Side-chain swaps in a minibinder for ribosomal protein L6

The target is 50S ribosomal protein L6 from a Micrarchaeota archaeon.

Target sequence: MRDIRVVVDSSVRVEDNKVIIGDYELKFKGEGLRIWIENGELMVEAKNRAMINTVKRKVLNLLKGIKEPYRMELVARYLHFPIKLVYKDNVLEIQNFLGEKKPRYAKIPKGVKVEIKGQNIILSSPDKELLGQAYTNIKRAVFIREKDRRVFQDGIYKVIL

Starting binder, 63 residues: GGPFYYESNEDFARDRLDDKLSFYRNGFMSKEYVIEEIEIFREYLVEVGLEFLFDEYIAKVNQ

Predicted starting complex, target first:
């Protein structure tokens, strides 16, 4: 059984098997897993090295991502029916999509920051997988199930990366 | 930029599947997640007669 030390700052806290960094948390599960902070270093004790390496990798990735958050910019496009975007309470509301009376909704995971700038949506997070989830939820919300050969242009798209 | 309309169902399907594959390869999706996303998209592929794309893109994920 081996310890792997990760240098951390005062923003990092540990509660049982959760590593908390600001508004973000990583929860780990494992037999014999013990995580604590000692002299500004994150300490991990586990039955196998794979568990230790998993904790180290995820913590280091989160620390890096908090300093340099991943970003994604999306744009709402339409032909005839102007799309209105409203974000509140972790839900993106997509109004007037294809002229529909009912809005379309996409749940945005906690840990993804959302800014609405007209027809543009700026997503950011220290966690790539949360961004992927947010994007996927948005794409599902505006998916058009239509057999018309003229597949509709209206939607929410990534701005060129 | 980029096209916001498609001339065929195949062009649309390939664009959507390429997008999922790109997200997987860039670390925005786990392997299990992208496979699930492609499996959900399979319903559309069957509807439009493009089910052969399912096997193609599953193979690309497993490369």
């Amino acid at each position: 059984m081996r310890d792997i030390r990760v240098v951390v700052d005062s923003s990092v806290r540990v509660e049982d098997n959760k590593v908390i960094i600001g508004d973000y948390e990583l929860k780990f599960k494992g037999e014999g897993l013990r995580i604590w902070i000692e002299n500004g270093e994150l300490m991990v004790e586990a039955k196998n090295r794979a568990m230790i390496n998993t904790v180290k990798r995820k913590v280091l990735n989160l620390l890096k991502g908090i300093k340099e958050p991943y970003r994604m910019e999306l744009v709402a496009r339409y032909l005839h029916f102007p799309i209105k975007l409203v974000y509140k309470d972790n839900v993106l509301e997509i109004q007037n999509f294809l002229g529909e009376k009912k809005p379309r909704y996409a749940k945005i995971p906690k840990g993804v920051k959302v800014e609405i700038k007209g027809q543009n949506i700026i997503l950011s997070s220290p966690d790539k997988e949360l961004l992927g989830q947010a994007y996927t939820n948005i794409k599902r919300a505006v998916f058009i199930r239509e057999k018309d050969r003229r597949v509709f242009q209206d939607g929410i798209y990534k701005v060129i990366l | 930029g980029g096209p916001f309309y498609y001339e065929s169902n195949e062009d649309f399907a390939r664009d959507r599947l390429d997008d999922k594959l790109s997200f997987y390869r860039n670390g925005f999706m786990s392997k299990e997640y992208v496979i699930e996303e492609i499996e959900i998209f399979r319903e559309y592929l069957v509807e439009v007669g493009l089910e052969f794309l399912f096997d193609e893109y599953i193979a690309k994920v497993n490369q």

All structures here are computer models, and every effect on binding is predicted from them rather than measured.

The first variant is Y5R+K20M, changing the binder's N-terminal loop and first helix. The starting binder has no reliable placement on the target, so neither old residue has known partners. In simulations, this variant binds far more favorably than the start, and it becomes the parent sequence, on which further swaps are made. R5 hydrogen-bonds to the backbone of target R150 and lies against target Q153, bonding to it through its own backbone. M20 makes no lasting contact. R5 plausibly anchors the loop, though this pair cannot separate the two effects.

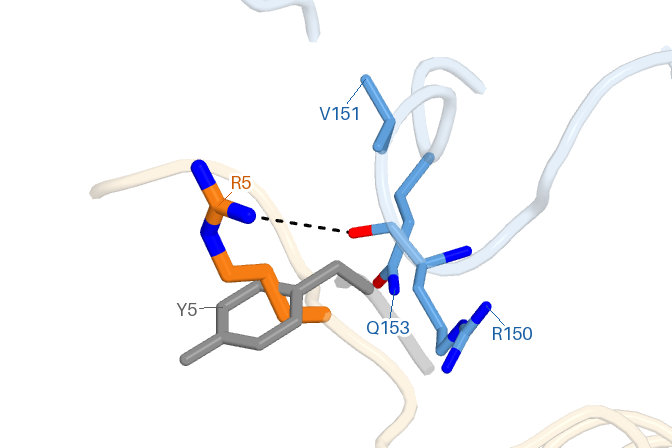
Y5R beside target R150, V151 and Q153, with the old side chain in gray, the new one in orange and target residues in blue. These views use one predicted model apiece and draw its polar contacts as dashes; a bond that most other predictions lack is treated as absent in the text.

N26E changes a first-helix residue that has a backbone hydrogen bond with target K128. If we introduce it, we expect looser binding, so the parent sequence stays. E26 keeps that bond but finds no salt bridge, while binder F4 loses contact with target Y157. The added charge seems to earn nothing in this setting, although the contacts do not fully explain the drop.

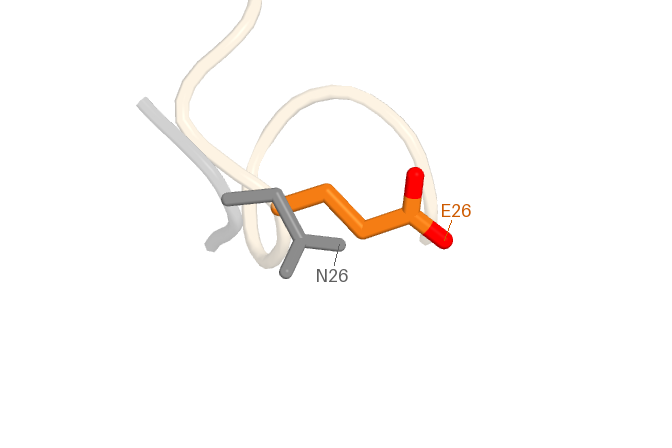
N26E, with no target residue near enough to be drawn.

P3G removes a proline in the binder's N-terminal loop that rests against target L79. The predicted effect is strongly affinity-reducing, and the swap is dropped. The binder no longer has a dependable position on the target. Glycine gives up both the nonpolar ring and proline's backbone rigidity, so the loop probably becomes too floppy to seat well.

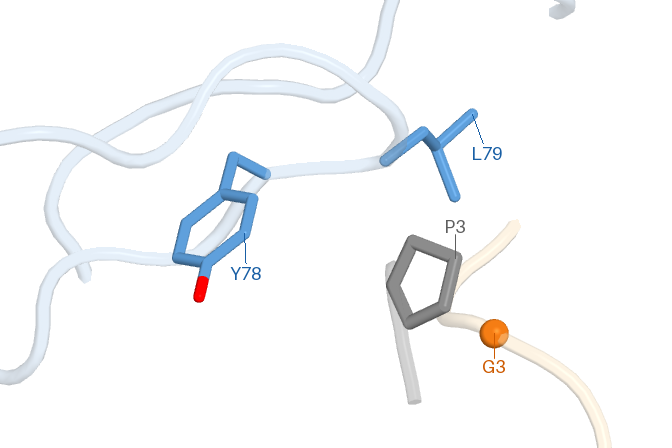
P3G near target Y78 and L79.

R16E reverses a charge on the first helix. R16 lies against target K139 and F143 and hydrogen-bonds to the K139 backbone, despite sitting near that lysine's positive charge. With E16, predicted association is about on par with the parent sequence, which is retained. The glutamate makes a salt bridge with K139 but gives up the hydrogen bond and the packing, and the gain and losses apparently cancel.

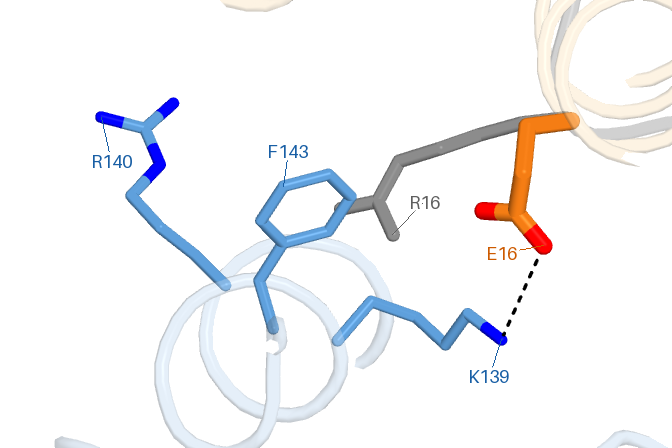
R16E with target K139, R140 and F143.

Y33F removes a hydroxyl in the second helix, where the tyrosine only grazes target Q133, T136 and N137. The modelled variant binds more favorably and becomes the parent sequence. F33 settles against Q133 and T136, probably because a plain ring can nestle there with no hydroxyl to accommodate. Binder F4 again loses target Y157, so that loss alone is a poor explanation for the N26E result.

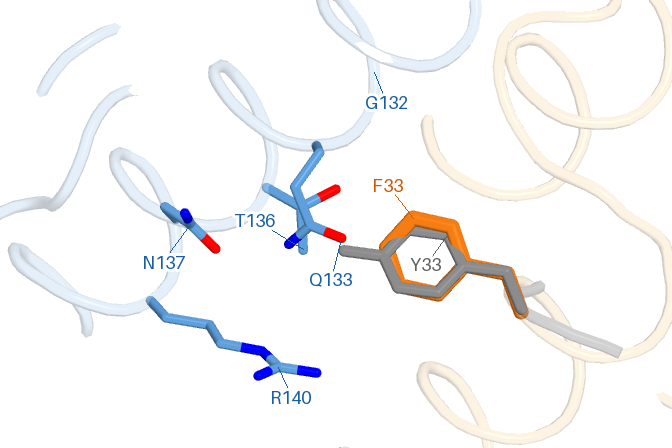
Y33F among target G132, Q133, T136, N137 and R140.

R5Y+D19W restores the original tyrosine at position 5 and puts a large ring on the first helix. In the parent sequence, R5 has a backbone hydrogen bond with target Q153, while D19 touches and hydrogen-bonds to target Y135 and forms a salt bridge with target K158. With both swaps we expect much looser binding, and neither is kept. No trustworthy arrangement of the complex emerges. Tryptophan cannot replace the carboxylate's charge pairing, but undoing Y5R could matter just as much.

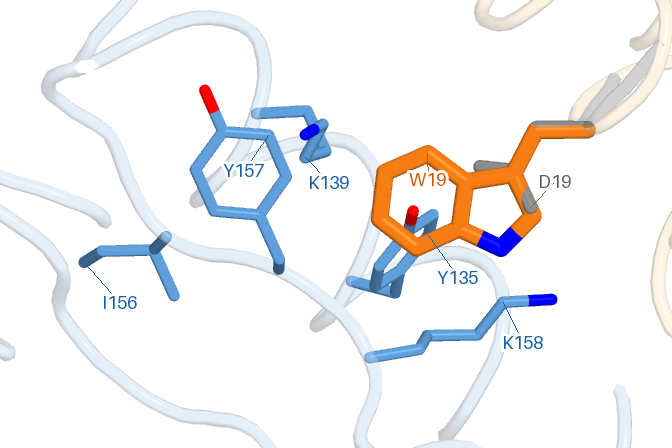
D19W overlaid on the parent sequence's pose, with target Y135, K139, I156, Y157 and K158.

In F4Y+E37F, the binder's loop residue F4 starts out against target R77, and E37 in the second helix touches target T136 and pairs with target R140. The prediction labels this combination sharply affinity-reducing, so it is set aside. The binder's placement becomes uncertain. Phenylalanine cannot form the R140 salt bridge, and the new hydroxyl at position 4 may fit poorly, but either could be responsible.

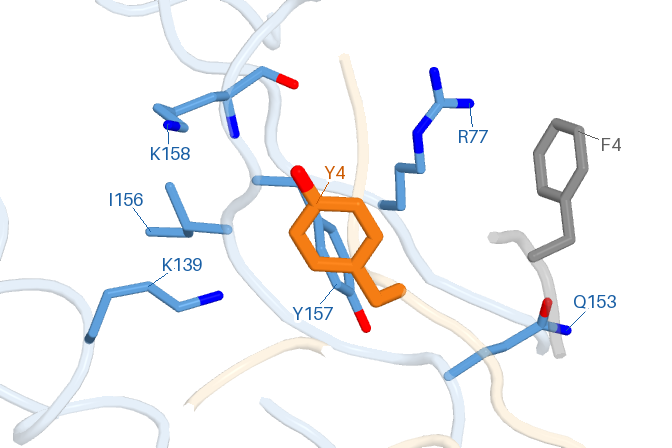
F4Y superimposed on the parent sequence's pose, near target R77, K139, Q153, I156, Y157 and K158.

D19N+E37Q turns two binder acids into amides, D19 at target Y135 and K158, and E37 at target T136 and R140. Predicted association is heavily disfavored relative to the parent sequence, and the variant is discarded. The model cannot settle on a binding mode. Since amides preserve size and can still hydrogen-bond, negative charge is probably needed at one or both positions.

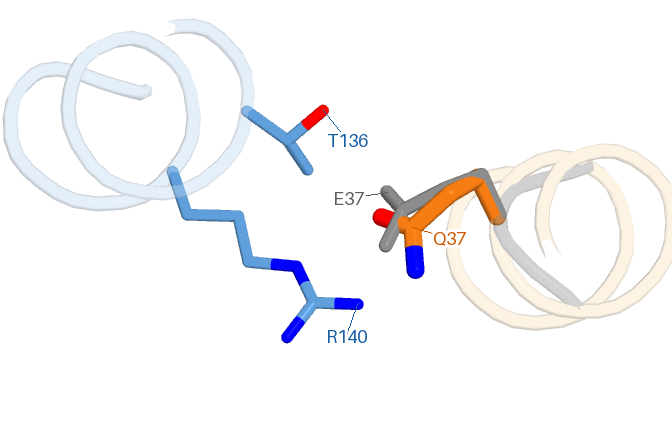
E37Q placed on the parent sequence's pose, beside target T136 and R140.

N9T+F28W+E37A touches three parts of the binder. N9, in the first helix, brushes target K147, R149 and R150. F28, in the loop between the helices, sits against target M72, K128 and L131, and E37 pairs with target R140. In simulations this variant binds far less favorably, leaving the parent sequence unchanged. It has no well-defined docking position. Alanine removes the salt bridge and tryptophan may crowd the M72 patch, though no swap is isolated.

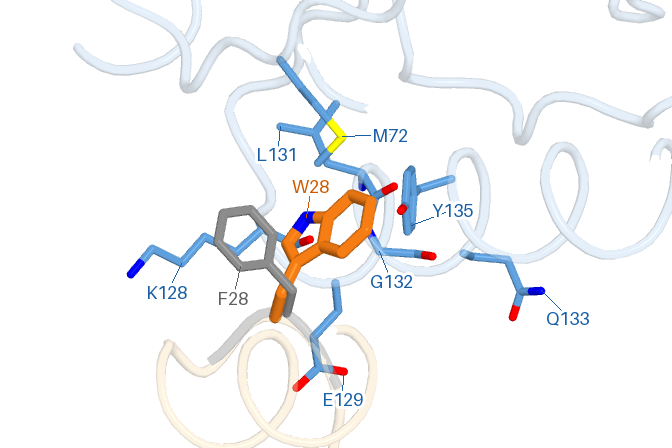
F28W overlaid on the parent sequence's pose, with target M72, K128, E129, L131, G132, Q133 and Y135.

F28E alone replaces the ring resting on target M72, K128 and L131 with an acid. If we make this swap, the expected result is much weaker binding, so F28 stays. The binder loses its defined placement. A nearby lysine might seem to invite glutamate, but methionine, leucine and the lysine's hydrocarbon stem offer a greasy surface that likely needs a ring to cover it.

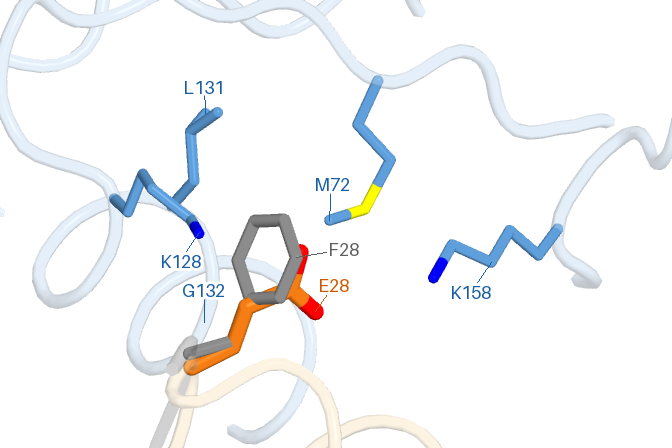
F28E with target M72, K128, L131, G132 and K158.

N9M+D19K+E43D alters the binder's lightly engaged N9, the D19 that holds target Y135 and K158, and E43, a second-helix residue paired with target R145. The computed verdict is strongly affinity-reducing, and none of these is carried forward. The complex has no reliable geometry. K19 would face target K158 with a like charge, and the shorter D43 may struggle to reach R145, but their shares are unknown.

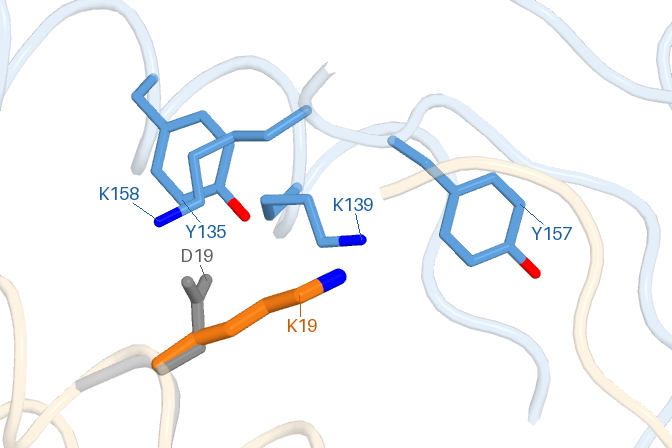
D19K superimposed on the parent sequence's pose, near target Y135, K139, Y157 and K158.

F23T+N26E+F28Y reworks the end of the first helix and the following loop. Binder F23 lies against target M72, G132, Y135 and K158, N26 has its backbone bond with target K128, and F28 covers target M72, K128 and L131. Predicted association is strongly favored over the parent sequence, and this variant takes its place. T23 hydrogen-bonds to K158, E26 adds a salt bridge with K158 while keeping the backbone bond, and Y28 covers the same patch as before. Farther away, binder F4 gains contact with target Y78 and D154 and a backbone-to-backbone hydrogen bond with target Q153.

N26E alone was unfavorable, so context seems to matter. Perhaps removing the bulky F23 lets the glutamate reach K158, although the credit belongs to the three swaps together.

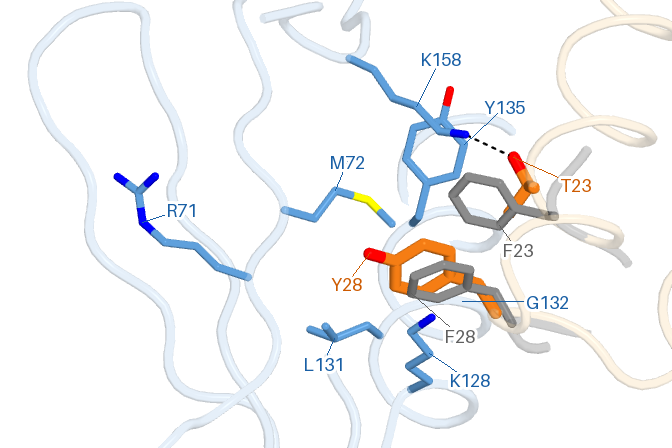
F28Y and F23T with target R71, M72, K128, L131, G132, Y135 and K158.

D19E lengthens the binder acid that engages target Y135 and K158 by one carbon. In the model it binds far less favorably than the parent sequence and is not adopted. E19 still hydrogen-bonds to Y135, but its salt bridge moves to target K139, and it now leans on K158 and bonds to that residue's backbone. Binder T23 and M29 pick up target Y135, and binder Y6 gains a backbone bond with target Q153. Meanwhile, binder F4 loses target Y78 and L79 and its own backbone bond to Q153. The extra reach appears to shift the binder and loosen its loop, which the new contacts do not repay.

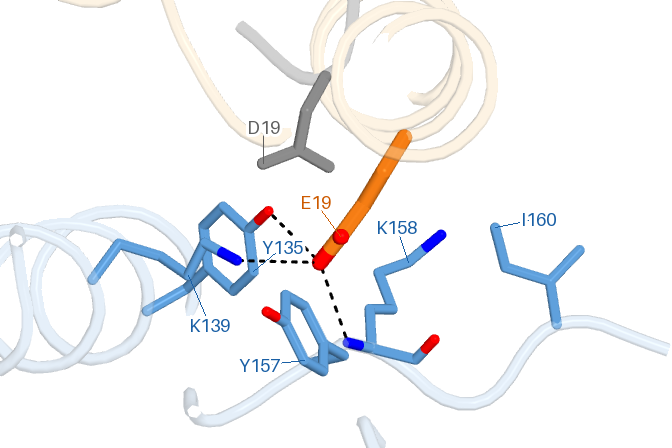
D19E with target Y135, K139, Y157, K158 and I160.

F4Y+D19K changes binder F4, now nestled against target R77, Y78, L79, Q153 and D154, along with D19, the partner of target Y135 and K158. Introducing both should give much looser binding, so the parent sequence stands. The binder cannot be placed with confidence. Charge reversal beside K158 is a likely cause, and F4Y has not been tested alone.

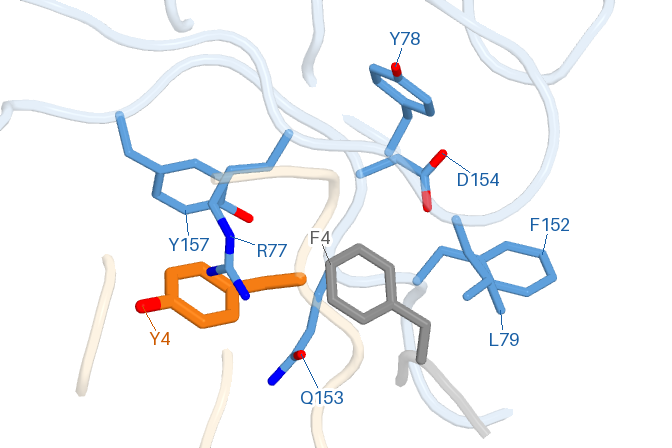
F4Y overlaid on the parent sequence's pose, among target R77, Y78, L79, F152, Q153, D154 and Y157.

I40V trims a second-helix residue that only skims target R140. It is predicted to be affinity-reducing and is left out. V40 skims R140 just as lightly, yet binder F4 loses target L79 and D154, and binder R5 loses its bond to the backbone of target R150. The local contacts do not explain this, though isoleucine may help support the binder's own fold.

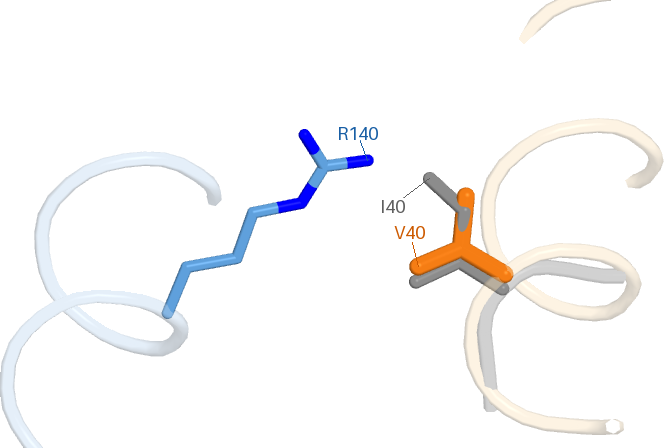
I40V beside target R140.

In P3Q+E26F+E43K, binder P3 now just brushes target R150, E26 bonds to target K128 and pairs with target K158, and E43 lies along target R145 in a salt bridge. For this binder, computed association is greatly disfavored, and the swaps are rejected. No clear binding mode remains. Losing the charge pairs, setting a lysine against R145 and freeing the loop from proline could all contribute.

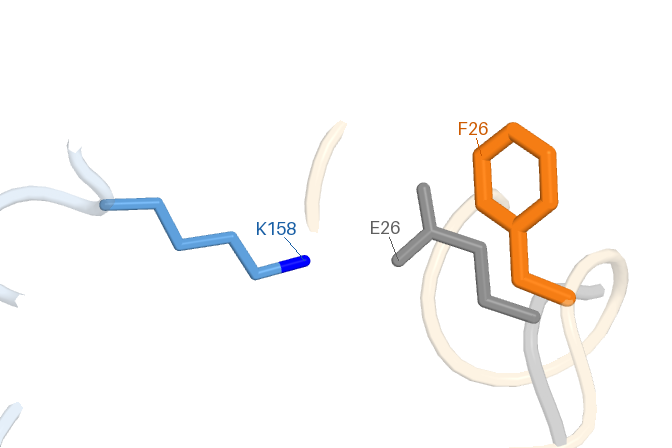
E26F placed on the parent sequence's pose, next to target K158.

R5M+R16M+T23V replaces polar binder side chains with nonpolar ones. R5 runs along target R150, V151 and F152 and bonds to the R150 backbone, despite the nearby charge of target R149. R16 touches target F143 and bonds to the backbone of target K139, and T23 bonds to target K158. In simulations this variant binds far less favorably and is not kept. Its position on the target is unresolved. The new side chains cannot donate those hydrogen bonds, which probably matters, although R16E suggests the one at position 16 can be traded.

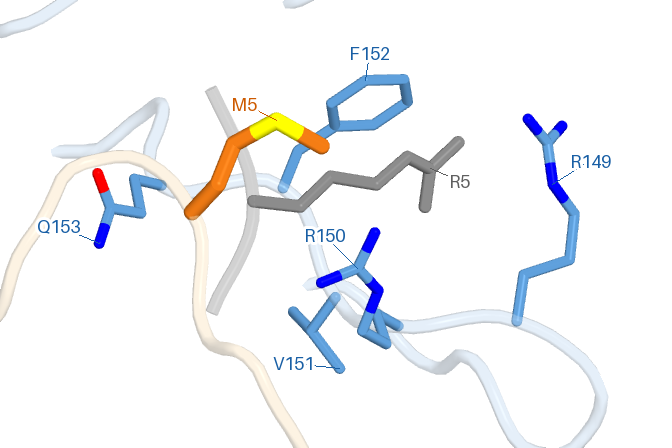
R5M superimposed on the parent sequence's pose, with target R149, R150, V151, F152 and Q153.

The best design overall carries Y5R+K20M+F23T+N26E+F28Y+Y33F. It has a confidently modelled interface and is predicted to bind far better than the start.

Final binder: GGPFRYESNEDFARDRLDDMLSTYREGYMSKEFVIEEIEIFREYLVEVGLEFLFDEYIAKVNQ

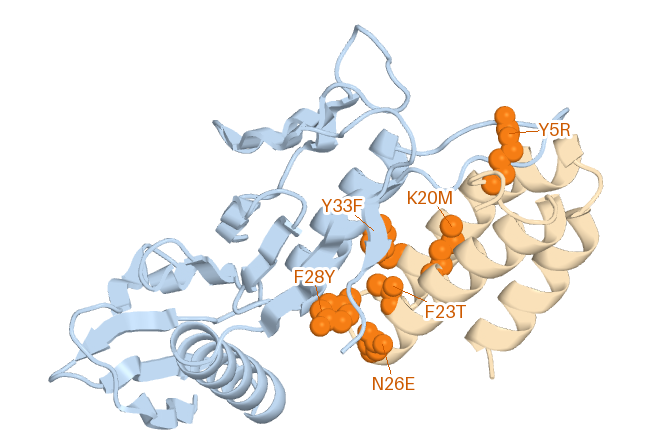
The whole final complex, with the target in pale blue, the binder in pale orange and side chains that differ from the start as orange spheres.

For this target, the predictions favor a binder loop held along target R150 to D154. Proline at binder position 3 probably stiffens it, F4 supplies a ring against target R77 to L79, R5 reaches the target backbone, and Y6 makes a backbone bond with target V151 and a hydrogen bond with target Y157.

They also favor acids facing the target's basic residues: binder D19 and E26 at K158, E37 at R140, and E43 and E47 at R145. Position 19 prefers the short aspartate, and E26 appears useful only in the company of the small, polar T23 and Y28. Position 16 accepts either arginine or glutamate.

Elsewhere the models favor rings, with tyrosine or phenylalanine at binder position 28 over target M72 and L131, and phenylalanine at 33 against target Q133 and T136. Binder F12, F41 and Y44 gather around target F143, though they and E47 and Y6 were never varied. The predictions argue against glycine at 3, an acid at 28, a longer acid at 19 and valine in place of I40, and, on the evidence of combined swaps, against neutralizing or reversing the acids that meet the target's positive charges.